# Nanobody mutations at a helical site on an ABM domain-containing protein

Target, an ABM domain-containing protein: MSFGAETPFILLARLQVKPDKVQEYLLLAAKTDKAVEDSEPGMIHHTFDQDSEDPLCFVWSEVYKNDEAFLAHLANPPVEEYLQGHAELGDNFTVEVYGTVGDKCKTAMEETGLPLKIFESKLGYSRV

Starting nanobody (VHH): EVQLVESGGGLVQAGGSLRLFCAASGFLFSLANMSWLRQAPGKRREWVALIYRWGSTKYADSVKDRFTISRDNAKNTVSLQMNSLKPEDTAIYFCARGGLLNFGRDPEGYNYWGQGTQVTVSS

Backbone model:
């Protein structure tokens, strides 16, 4: 399988919620999730997952159809509104990518200024 | 590399207008949120205006309804139209690119900014 700008990838956005802010954060996350579902057909998996051992640690688990889907997500106004809410309610926002992305998409990820780690695909397949 | 070059500053009488320009290169301009900041003599830099990558804008209360930020993604430029200028608008004005989690108010969140352009408003 050829990996690149037209193939899917996984992105994990890891964060911590400030003490006593979990319920408020879940309301913010639910609003954002709905807006993304309604406006981003290229986001083919989008869940907000809590660490079973640390109730303040969460991950957005995301599967993007391709690079264009990520660029659209980055440009989407509800995502900016979410990030403003995160700045108030949360901490320690980091990004891990599992997959091979094109140069423009990789540059866009780096230019966010968030801590970033990329694991490039060497083999495998996707049925999405 | 990232370059931001401001221009259009000068001396103007109170009540007058100026338009500042910022030429940007070396990064994905159409995906960046862009800001103008200013630094008056003896004061810390303060945020003035932000334009998001999709075009919507935010302004500091002190300049709201007098200043208009705009962008041209085809030319990689940001502009600041400044109307009804007051002596307290006197400052060096900087064009800046911030990170994704900087929402305009914290000057320390801007990793790239230019040399600045002087605006002087006489009474």

The site was largely helical. From nanobody CDR1, L28 lay against target K104, T107, A108 and E111. From CDR2, Y52, R53 and W54 gathered around target E80. From CDR3, L100, L101 and F103 converged on target L83, while R97 formed a salt bridge with target E111.

The structures and binding effects described here were computed, and none was measured. Numbering is sequential along each chain and follows no antibody scheme. All mutations were in the nanobody, and each trial was compared with the parent, the best design up to that point.

## Trial 1: N33H/L100R

N33H/L100R reduced predicted binding. N33 had only grazed target E80, whereas L100 had contacted target L74, L83 and T112 and shared a backbone hydrogen bond with T112. The variant could not be placed confidently. A charge probably suited this mostly nonpolar patch poorly, although the two mutations were not tested separately.

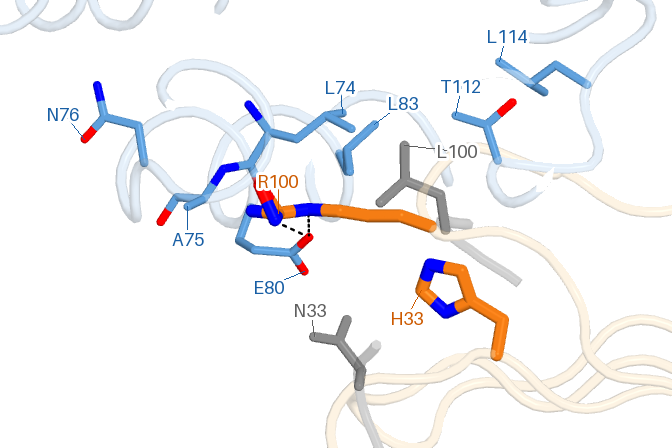
N33H/L100R near target L74, E80, L83 and T112, with old side chains gray, new ones orange and target residues blue. In every panel, a dashed line is a polar contact in that particular model; the text follows the consensus of the predictions, so the two can differ.

## Trial 2: R53N

R53N was predicted to be severely damaging. R53 had hydrogen-bonded to the backbone of target L74, touched A75 and formed a salt bridge with E80. No reliable pose emerged, but the short, neutral asparagine could not supply the salt bridge and probably lacked the reach for the other contacts.

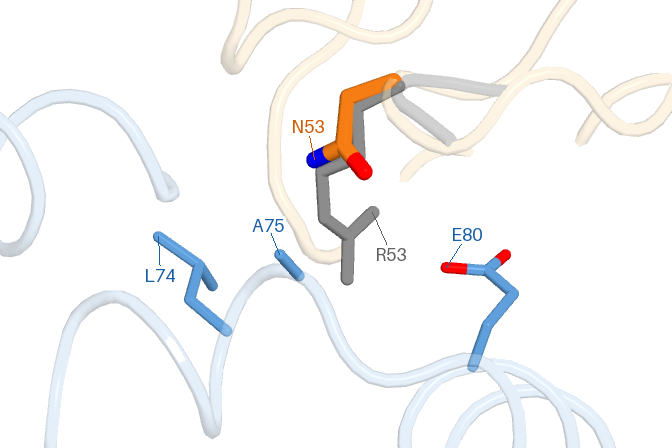
R53N laid onto the parent's pose, beside target L74, A75 and E80.

## Trial 3: R53V/F103W

With R53V/F103W, predicted affinity decreased sharply. Valine removed the charged group of R53, while tryptophan enlarged a ring that had rested on target E80, L83, Q84 and A87. The resulting pose was uncertain, and lost polar bonds, crowding or both could have been responsible.

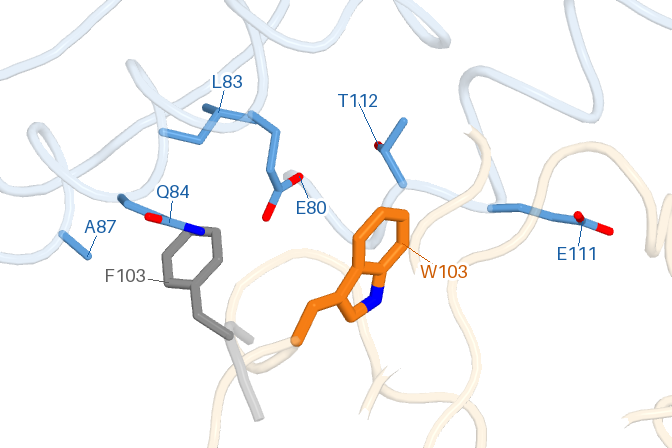
F103W overlaid on the parent's pose, with target E80, L83, Q84 and A87.

## Trial 4: L101T

The predicted effect of L101T was negative. L101 had made hydrophobic contacts with target L83 and L114. The smaller, more polar threonine presumably covered these leucines less well, though its position was not reliably modelled.

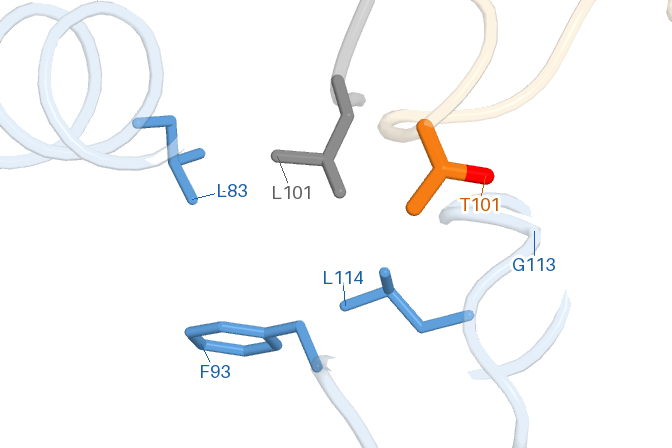
L101T with target L83, F93 and L114.

## Trial 5: L28R

The L28R variant was predicted to bind worse. L28 had nestled among target K104, T107, A108 and E111, with a backbone hydrogen bond to E111. Arginine's contacts remained undetermined. Its charge might have complemented E111, but would also have lain near K104 and may have been a poor substitute for compact nonpolar packing.

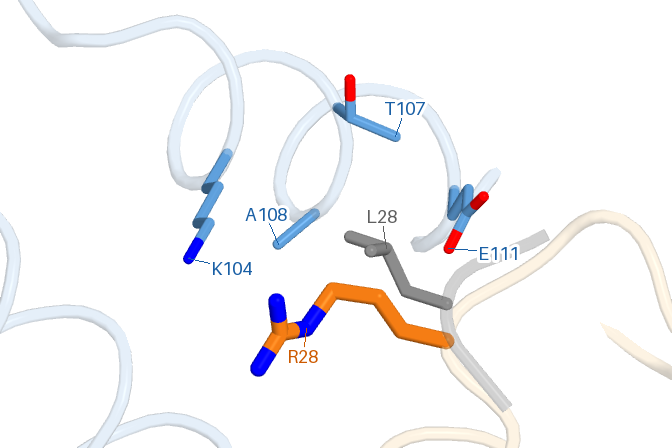
L28R among target K104, T107, A108 and E111.

## Trial 6: L100M

L100M decreased predicted affinity, leaving the starting nanobody as the parent. No dependable structure showed whether leucine's contacts with target L74, L83 and T112 survived. Since methionine is also nonpolar but unbranched and more flexible, the result suggested that shape mattered here.

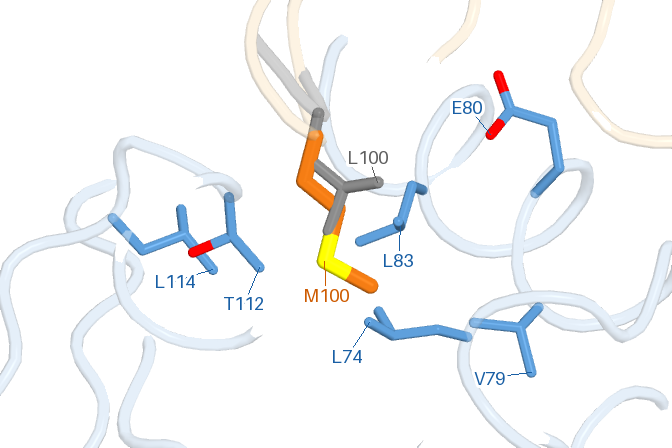
L100M near target L74, L83, T112 and L114.

## Trial 7: W54S

W54S improved predicted binding and was carried forward. Tryptophan had leaned on target P77 and E80; serine kept the P77 contact and hydrogen-bonded to E80. Nanobody L31, Y52 and L101 gained packing against target A75, Q84 and H86, respectively, although R53 lost its salt bridge to target E80. Replacing the bulky ring with a small hydrogen-bond donor may have let the loops settle more favorably.

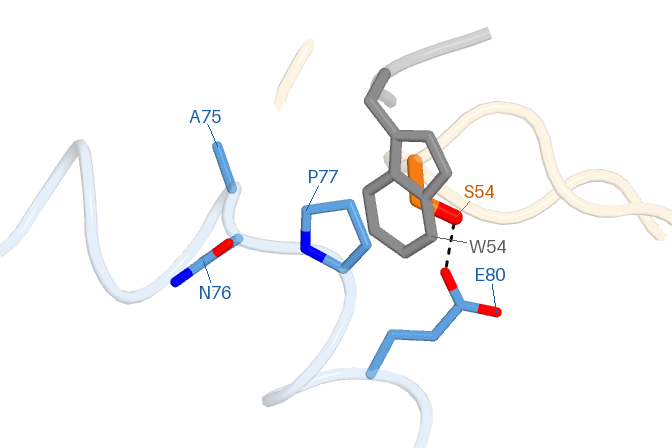
W54S beside target P77 and E80.

## Trial 8: L100I

L100I was predicted to be advantageous and joined W54S in the parent. Isoleucine retained the contacts with target L83 and T112, including the backbone hydrogen bond, and exchanged L74 for L114. Nanobody R53 regained its salt bridge with target E80, while S54 lost its hydrogen bond to that residue. Considered alongside L100M, this suggested that a stiffer side chain, branched near the backbone, fitted the patch better.

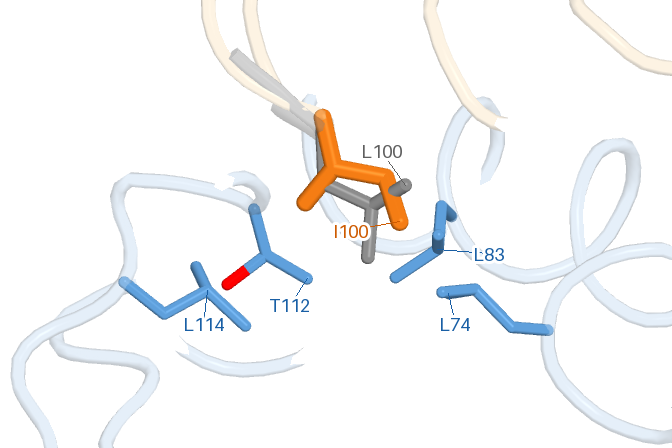
L100I with target L74, L83, T112 and L114.

## Trial 9: S54D/F103Y

Predicted binding was greatly reduced by S54D/F103Y. In the parent, S54 adjoined target P77 and E80, and F103 covered target L83, Q84 and A87. Aspartate may have been repelled by E80, or the tyrosine hydroxyl may have been hard to accommodate. Without a trustworthy pose or single mutants, the cause stayed open.

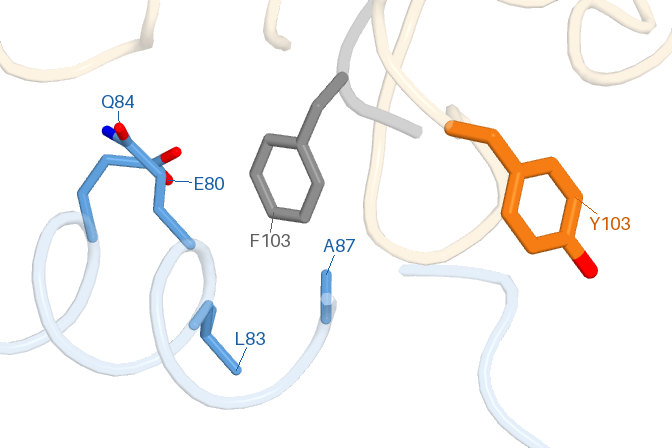
F103Y laid onto the parent's pose, near target L83, Q84 and A87.

## Trial 10: K58S

K58S had a strongly negative predicted effect. K58 had made only marginal contact with target Q84, and the variant had no well-defined placement. Serine would be less able to reach Q84, but so slight a contact did not explain the size of the loss.

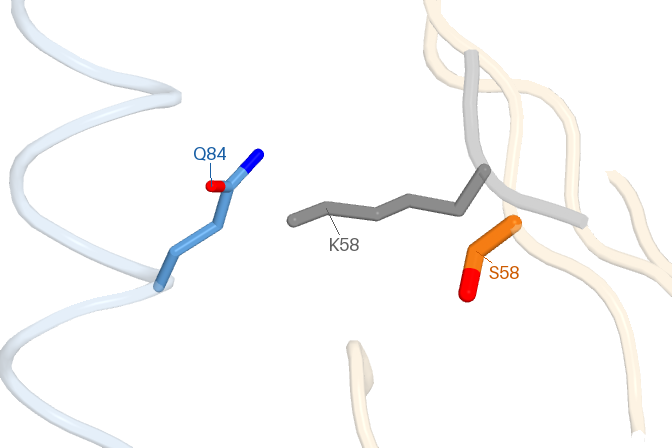
K58S and target Q84.

## Trial 11: R53N

R53N, now made in the W54S/L100I parent, was again predicted to bind far worse. Arginine had linked the backbone of target L74 with the carboxylate of E80, and asparagine once more gave an uncertain complex. The same result in both backgrounds supported a need for length and positive charge.

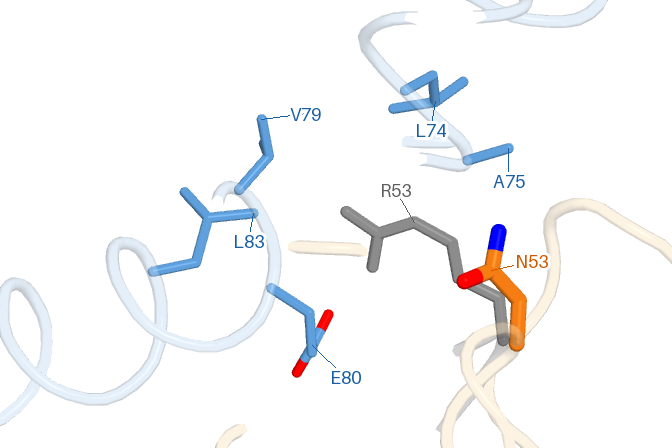
R53N superimposed on the parent's pose, with target L74, A75 and E80.

## Trial 12: L31F/Y52L

Predicted affinity increased with L31F/Y52L, and both mutations were retained. L31 had contacted target L74 and A75, whereas F31 contacted L71 and L74, a leucine pair chemically suited to an aromatic ring. L52 kept tyrosine's packing against target E80 but not Q84. Nanobody R53 and S54 gained backbone hydrogen bonds to target E80, and the S54 side-chain bond returned. Both the nonpolar contact and this polar network may have helped, and neither mutation could be credited alone.

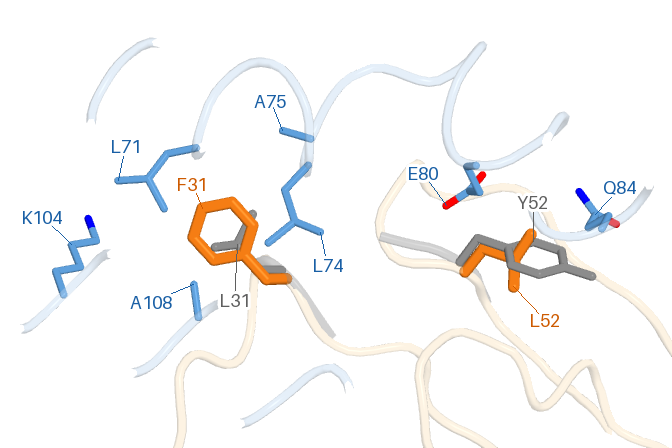
L31F/Y52L with target L71, L74, A75, E80 and Q84.

## Trial 13: L101V

L101V was predicted to be highly damaging. By this stage, L101 reached target L83, H86, F93 and L114. Valine could not be located with confidence, but like threonine it is shorter than leucine and branches earlier. Both results suggested that this pocket required leucine's reach and shape.

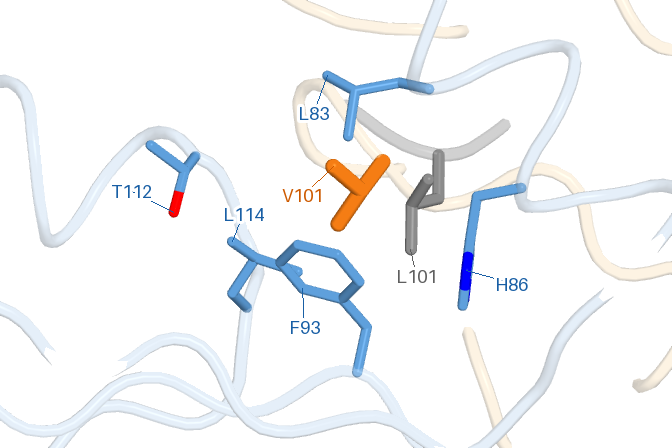
L101V among target L83, H86, F93 and L114.

## Trial 14: G26F

G26F caused a large decrease in predicted affinity. Glycine and phenylalanine each only brushed target E111. Nanobody R97 gained a salt bridge to that glutamate, but L28 stopped packing against it, and R53 lost its backbone hydrogen bond to target E80. Glycine may have permitted a loop conformation that phenylalanine disfavored.

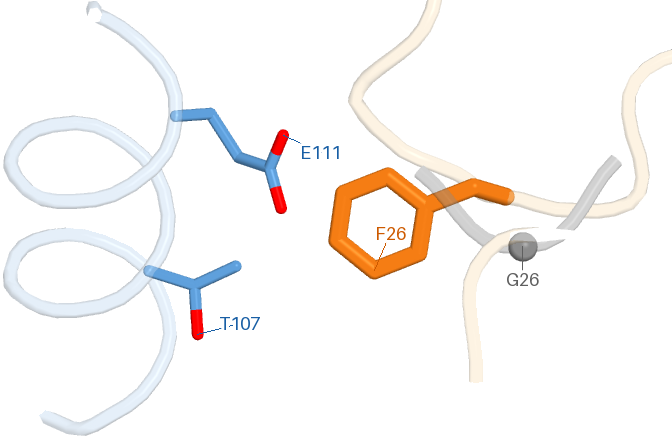
G26F near target T107 and E111.

## Trial 15: F27H/S54N

The F27H/S54N variant was predicted to bind much worse. F27 had scarcely met target E111, and H27 rested on T107. N54 touched target E80 without either of serine's hydrogen bonds, and L52 lost its contact there. At target E111, nanobody R97 gained a salt bridge while L28 lost both its packing and its backbone hydrogen bond. Disruption around either glutamate could have accounted for the result.

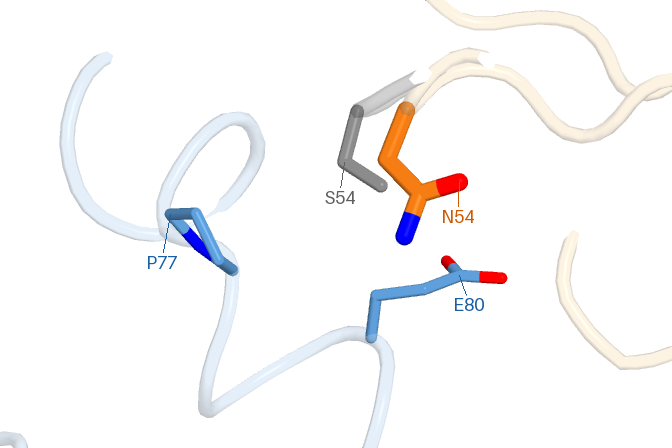
S54N beside target P77 and E80.

## Trial 16: L28Q/S54R

L28Q/S54R strongly reduced predicted binding. Q28 preserved the backbone hydrogen bond to target E111 but none of leucine's packing. R54 lay against target P77 and E80 and bonded to the A75 backbone, giving up serine's hydrogen bonds to E80. Among other shifts, nanobody F31 exchanged target L71 for A75, and R53 lost its backbone bond to target E80. The new contacts apparently did not offset the losses, although each mutation's share was unknown.

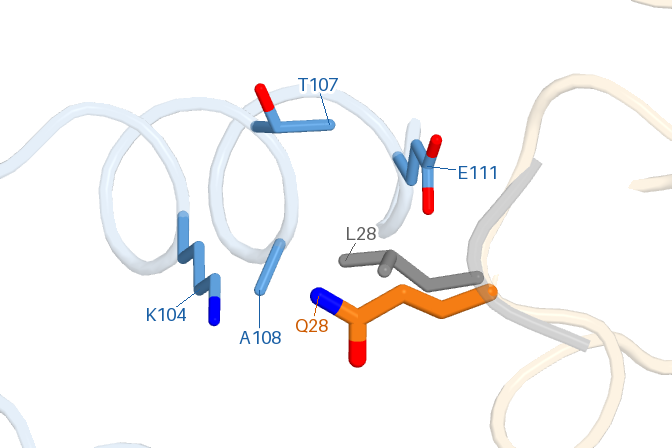
L28Q among target K104, T107, A108 and E111.

## Final design: L31F/Y52L/W54S/L100I

The best design came from trial 12. It had a confidently modelled interface and was predicted to bind far better than the starting nanobody.

Final sequence: EVQLVESGGGLVQAGGSLRLFCAASGFLFSFANMSWLRQAPGKRREWVALILRSGSTKYADSVKDRFTISRDNAKNTVSLQMNSLKPEDTAIYFCARGGILNFGRDPEGYNYWGQGTQVTVSS

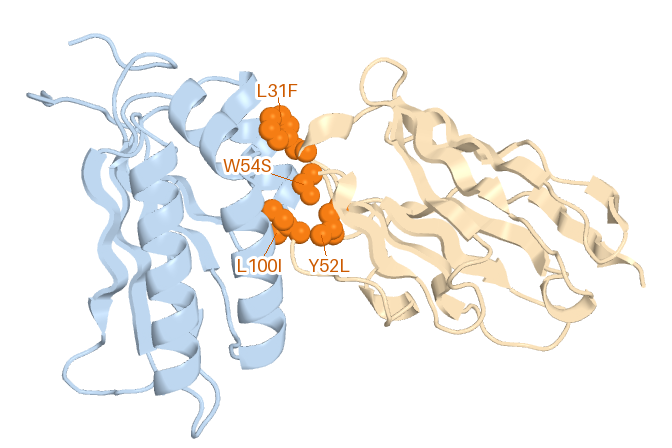
The final complex, with the target pale blue, the nanobody pale orange and the L31F/Y52L/W54S/L100I side chains as orange spheres.

## What the predictions favored

Around target E80, the predictions favored a long, positively charged residue at nanobody position 53 and a small hydrogen-bond donor at 54, supplied by arginine and serine. They also favored keeping K58, which hydrogen-bonded to target Q84 in the final model.

Elsewhere they favored nonpolar side chains of particular shapes. Nanobody I100, L101 and F103 surrounded target L83, and L28 lay along the target helix from K104 to E111. Nanobody F31, against target L71 and L74, was favored in combination with L52.

The changes to avoid, by these predictions, were shortening R53, K58 or L101, placing methionine at 100 or arginine at 28, and replacing G26 with a bulky ring. Larger side chains at 103, and aspartate, asparagine or arginine at 54, also appeared unfavorable, but were tried only alongside other mutations.